# Side-chain swaps in a minibinder for archease

The target is the protein archease from Methanolobus, possibly a single domain of it: MSSEMDIDYEYLEHTADVRFRAYGKSLEQAFENAALAMLNVMVETSSVNNSLSVNIELTSFDLDSLLFEWLSEILFVFEVDELVFGRIEVNKITVDEDNEQCSLEATLYGESIDLSVHVFDTEVKAATYNDMRIENSDAGWMIQATVDT

We start from this 66-residue minibinder: LNDDEILKVTVNGKDFYLKAGASPMEVFEEAKEIFKDDGYSEGELKEIGKKAWITLRALVWFLRAQ

Here is the predicted structure of the unmutated complex.
């Protein structure tokens, strides 16, 4: 153990996670806002010029896994294609409980990352299943998700 | 499970051996190397890498939750 009297400062390990809640009148809107919540951890999405678009189609076994893949898809495109998004449009989510199949169709609007223009804050490294909740009530849909930073 | 641990993920019939902390770009580059002779386009290799990375993230979460 190092002595606190022998050093001028030290960094302590702390949680590198961010948890958010996203809301929507529809499931599609809640998924849109979950994506925006995650993106706003990294960048002010209102500053993004939505001059190009990317189409996304996903299929998964249930809504939890669909959300996980949705957030993960966005992170992959962000890093590999060097794109940042300011507007998210989830056109349709289909839930087929009889076949354990959920699908999502979406369009992401944004632009190429330009570090002279975009101000990035905290890196999001991965989506997780930690404390994930997808709930419907009279007020609408709520999505709670946690991402590693 | 630490980020340096090597995990196996199988996509399109081939095995990836990836660090638990591998980034999307690292997995995409690995997909390009693993499938370099299979005739896939750049876009197809991205989809393979994407699937591998997402599978890795789910696996890492699962192993850490145990």

The site centers on a helical stretch of the target, where hydrophobic Phe68, Leu75, Phe76 and Val80 lie among acidic Glu69, Glu73, Glu79 and Asp81. Nearby are strand residues Lys125 and Ala126, and a loop carrying Thr128, Tyr129 and Asn130. The binder meets this surface with Pro24, Met25 and Phe28 from its first helix, and with a face of its second helix running from Lys46 to Trp61.

Every structure and binding effect we discuss comes from computation, and none has been tested by experiment. Each candidate is built on the best design so far and compared with it.

## W53Y

We begin with W53Y in the binder's second helix, and predicted binding is much weaker. Trp53 lies across the target's Ser72, Leu75 and Phe76, whereas tyrosine keeps only Phe76. New hydrogen bonds, from Tyr53 to the target's Lys125 backbone and from the binder's Met25 backbone to Glu79, apparently cannot replace the broad indole ring.

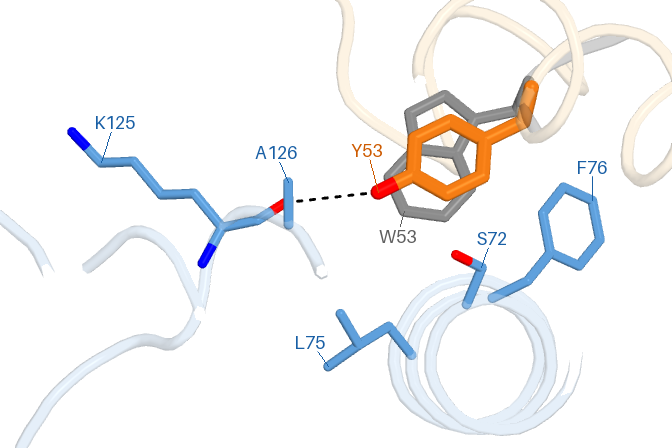
W53Y, with the old side chain in gray, the new one in orange, and target residues Ser72, Leu75, Phe76, Lys125 and Ala126 in blue. Each close-up shows one of several predicted models, with close polar atoms joined by dashes; the text goes by what most predictions agree on, which may be fewer bonds.

## M25R

The swap M25R, in the first helix, ranks worse. Methionine rests against the target's Glu79 and Val80. Arginine instead hydrogen bonds to their backbones and forms a salt bridge with Glu82. The charges match, but the lost nonpolar contact probably matters more.

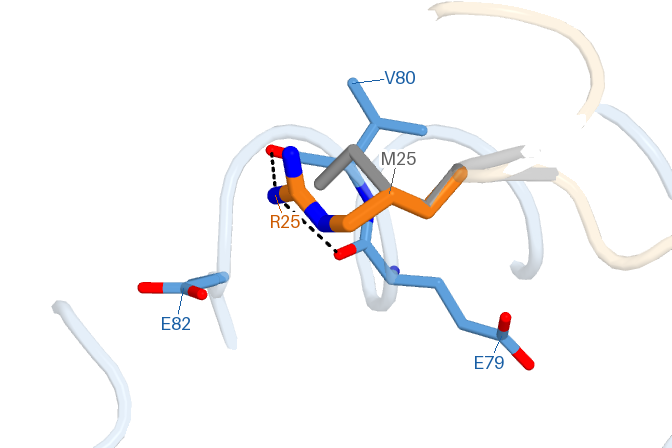
M25R beside the target's Glu79, Val80 and Glu82.

## G49F

With G49F, in the second helix, the candidate ranks far worse. Gly49 only grazes the target's Phe76, and with phenylalanine here the complex cannot be modeled reliably. We have no new contacts to read, though a ring may simply be too large for the gap.

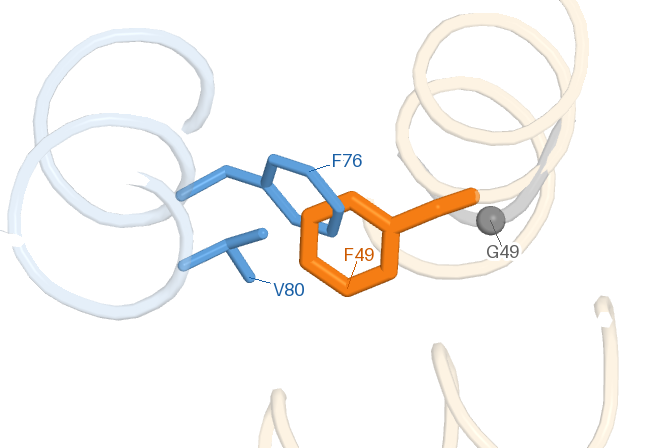
G49F laid onto the earlier design's pose, with the target's Phe76 and Val80.

## G49V

Putting valine at the same position, G49V, makes predicted binding much weaker. Val49 does reach the target's Phe76, but the binder's Phe28 loses Val80 and its Ile54 loses Phe68. The branched side chain may act as a wedge, gaining one contact while disturbing others.

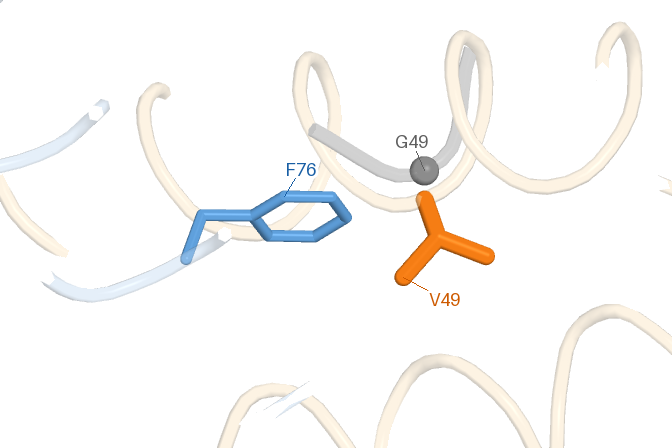
G49V next to the target's Phe76.

## I54L

Next is I54L, which ranks far worse. Ile54, on the second helix, sits against the target's Phe68 and Ser72. Leucine keeps both and adds Glu69, but the binder's Ala58 loses touch with Phe68. The two side chains are isomers, so shape is the likely issue.

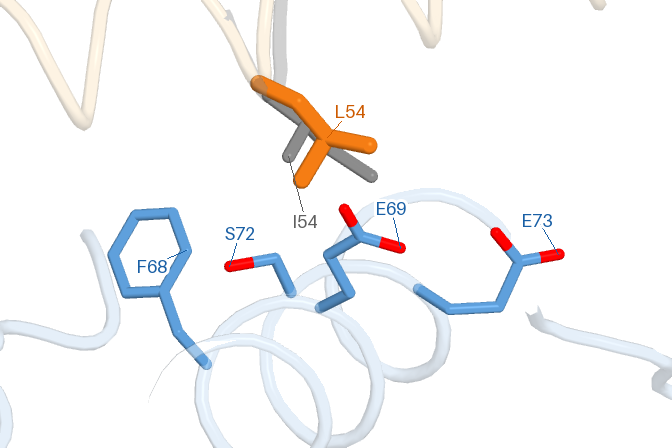
I54L among the target's Phe68, Glu69, Ser72 and Glu73.

## R57Y

Predicted binding is much weaker with R57Y, one turn farther along the helix. Arg57 leans on the target's Phe68, while the tyrosine candidate yields no dependable arrangement of the two proteins. A rigid ring may not fit where a flexible chain does, but the contacts cannot tell us.

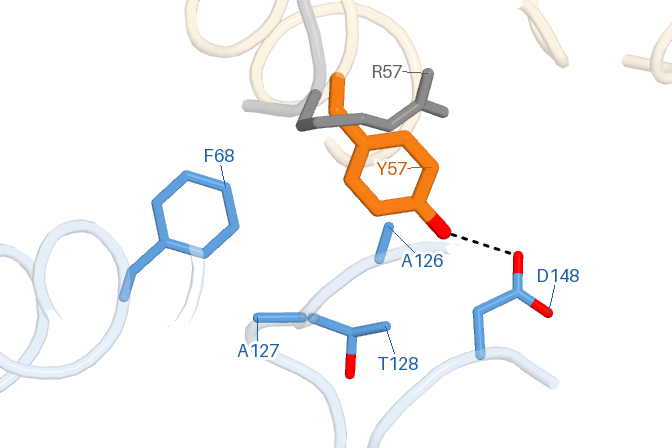
R57Y with the target's Phe68, Ala126, Ala127, Thr128 and Asp148.

## S23I

The loop swap S23I, just before the first helix, ranks worse. Ser23 brushes the target's Glu79, and isoleucine makes no consistent contact with the target. So small a difference explains little. Serine often caps the start of a helix, and the cost could lie within the binder.

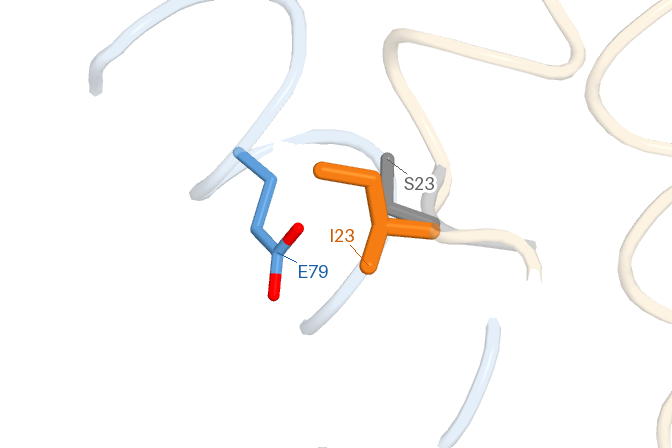
S23I near the target's Glu79.

## W53E

Returning to the binder's Trp53, we find that W53E ranks far worse. The tryptophan spanned the target's Ser72, Leu75 and Phe76, and with glutamate no trustworthy binding position emerges. Plausibly, a short, negative side chain is a poor match for a hydrophobic patch flanked by acids.

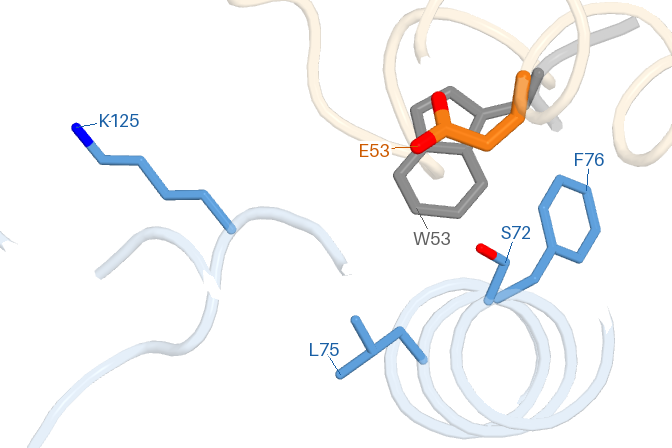
W53E facing the target's Ser72, Leu75, Phe76 and Lys125.

## I54T

For I54T, predicted binding is much weaker. Threonine branches like isoleucine but is smaller and polar, and it keeps the target's Phe68 while losing Ser72. Taken with the leucine result, this suggests that the position needs both isoleucine's shape and its nonpolar bulk.

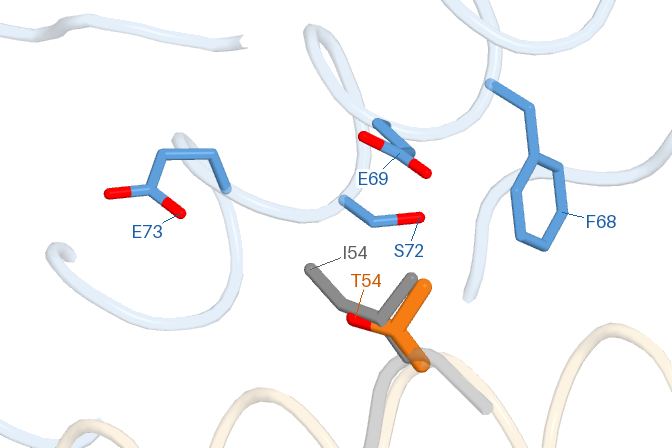
I54T with the target's Phe68, Glu69, Ser72 and Glu73.

## K50W

The candidate carrying K50W ranks far worse. Lys50, on the second helix, lies along the target's Glu73 and Phe76 and forms a salt bridge with Glu73. Tryptophan touches both, adds Leu58 and Glu69, and hydrogen bonds to Glu73. Despite that wider reach, the salt bridge is gone, and this acidic spot seems to prefer a positive charge.

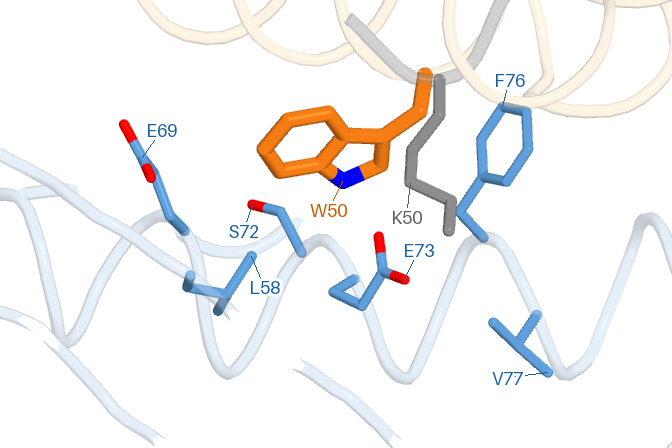
K50W with the target's Leu58, Glu69, Ser72, Glu73, Phe76 and Val77.

## K46Y

With K46Y, one turn earlier, predicted binding is stronger. Lys46 touches the target's Val80 and Asp81, forming a salt bridge with the latter. Tyrosine keeps both neighbors, hydrogen bonds to Asp81 and also reaches Phe76. It seems to suit a boundary between hydrophobic and acidic surface, offering a ring to one and a hydroxyl to the other. This becomes the best design so far, and we carry Tyr46 forward.

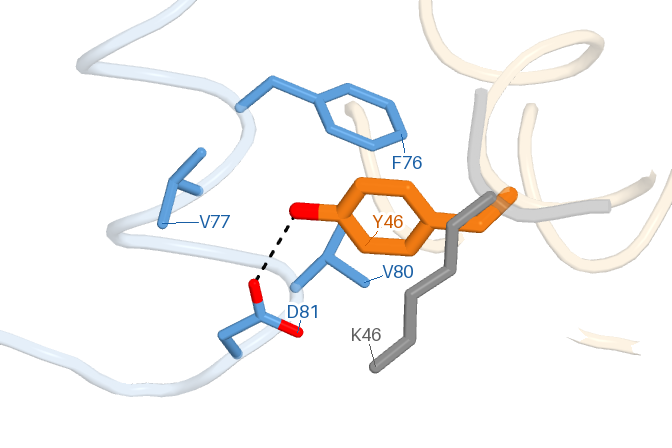
K46Y beside the target's Phe76, Val77, Val80 and Asp81.

## P24A

The swap P24A, in the first helix, ranks about the same. Like proline, alanine touches the target's Phe76 and Glu79. It also has the backbone NH that proline lacks, and a backbone hydrogen bond to Glu79 appears. With no clear gain, Pro24 stays.

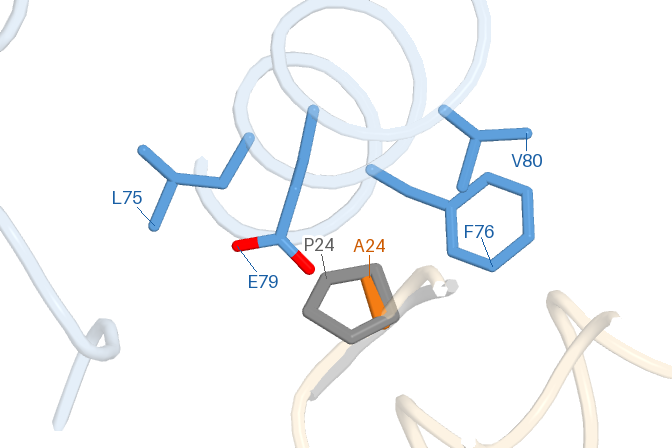
P24A with the target's Leu75, Phe76, Glu79 and Val80.

## P24L

Leucine in that spot, P24L, leaves predicted binding much weaker. It still meets the target's Phe76 and Glu79, but other contacts shift. The binder's Phe28 gains Phe76, its Trp53 trades Phe76 for Ala126, and its Ala58 loses Phe68. Since alanine is tolerated, the extra bulk is the likely cause.

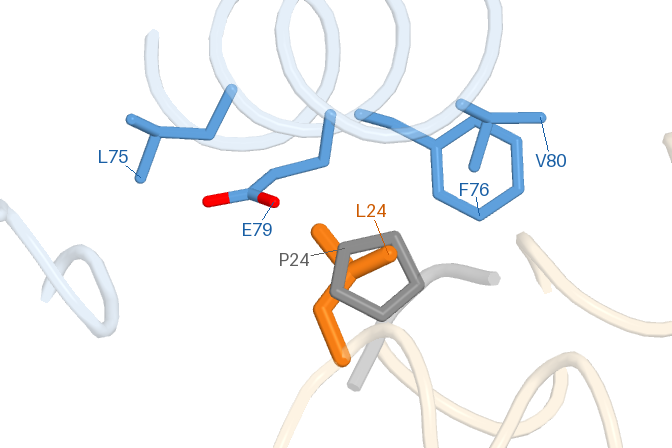
P24L with the target's Leu75, Phe76, Glu79 and Val80.

## W61S

Toward the far end of the second helix, W61S ranks better. Trp61 rests on the target's Tyr129 and hydrogen bonds to Asn130. Serine instead touches Thr128 and hydrogen bonds to the Tyr129 backbone. A small polar group may let the helix settle more comfortably against this loop. The best design so far now carries both Tyr46 and Ser61.

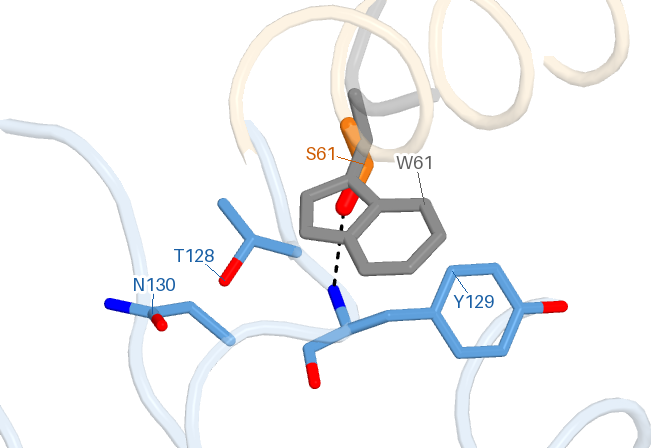
W61S at the target's Thr128, Tyr129 and Asn130.

## G49A

Predicted binding is essentially unchanged by G49A. Alanine turns glycine's glancing contact with the target's Phe76 into a fuller one, without a clear benefit, so Gly49 remains. Recalling valine and phenylalanine, we can infer room for a methyl group and little more.

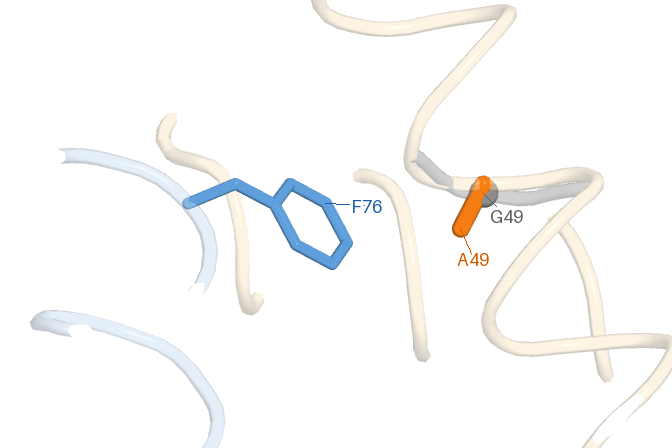
G49A next to the target's Phe76.

## Y46N

The swap Y46N ranks worse. Asparagine preserves the hydrogen bond to the target's Asp81 but gives up the tyrosine's packing against Phe76, Val80 and Asp81. The hydrogen bond alone appears insufficient, and we keep Tyr46.

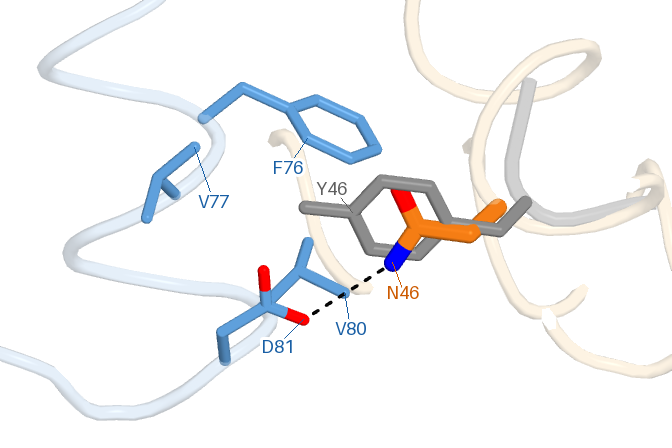
Y46N with the target's Phe76, Val77, Val80 and Asp81.

## Y46F

Removing just the hydroxyl, Y46F, makes predicted binding much weaker. Phenylalanine still touches the target's Phe76, Val80 and Asp81 and even adds Val77, but it cannot hydrogen bond to Asp81. Of the residues tried here, it alone offers that acid no polar partner, which may explain why it loses more than asparagine does.

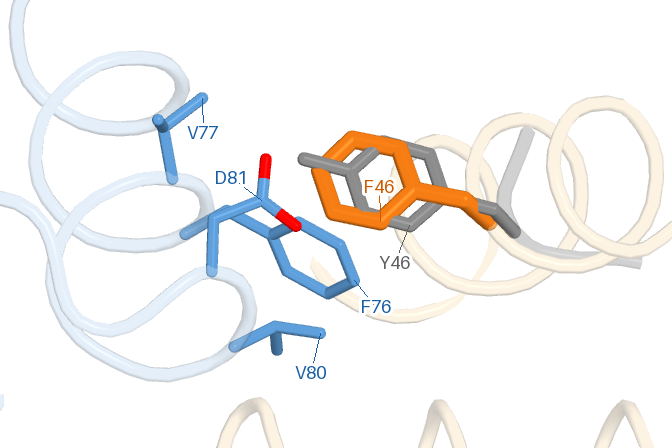
Y46F with the target's Phe76, Val77, Val80 and Asp81.

## What this target wants from a binder

The best design overall carries K46Y and W61S, ranks far better than the start, and has a confidently predicted interface.

Here is its sequence: LNDDEILKVTVNGKDFYLKAGASPMEVFEEAKEIFKDDGYSEGELYEIGKKAWITLRALVSFLRAQ

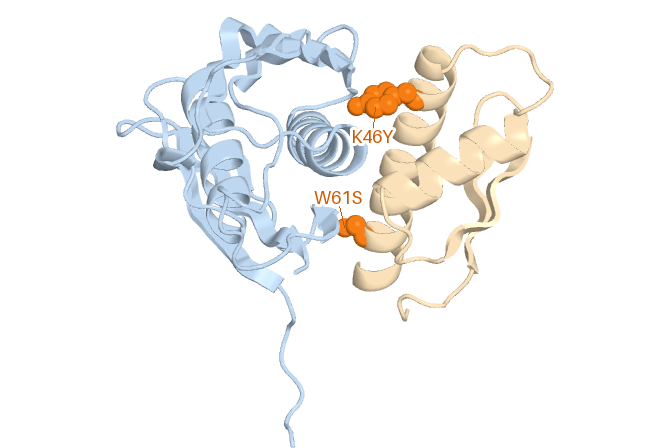
The whole final complex, with the target in pale blue, the binder in pale orange, and the changed side chains Tyr46 and Ser61 as orange spheres.

The predictions favor a closely fitted hydrophobic center. That means tryptophan at binder position 53, spanning the target's Ser72, Leu75 and Phe76, and isoleucine at 54, against Phe68 and Ser72. The binder's Arg57 and Ala58 also meet Phe68, while its Met25 and Phe28 cover Val80.

Beside the target's acids, they favor side chains that combine packing with a polar bond: tyrosine at binder position 46 for Asp81, and lysine at 50 for Glu73. At the target's loop, serine at binder position 61 is preferred to tryptophan. The final model also shows a salt bridge from the binder's Arg64 to the target's Asp148, though no swap tests its value.

Near the target's Phe76, the models favor keeping two binder positions small, with proline or alanine at 24 and glycine or alanine at 49. They argue against bulk at either, against rings in place of Lys50 or Arg57, against isoleucine for Ser23, and against trading the nonpolar contacts of Met25 or Trp53 for charge. Several candidates gain contacts and still rank worse, so judge a swap by what it displaces as well as by what it touches.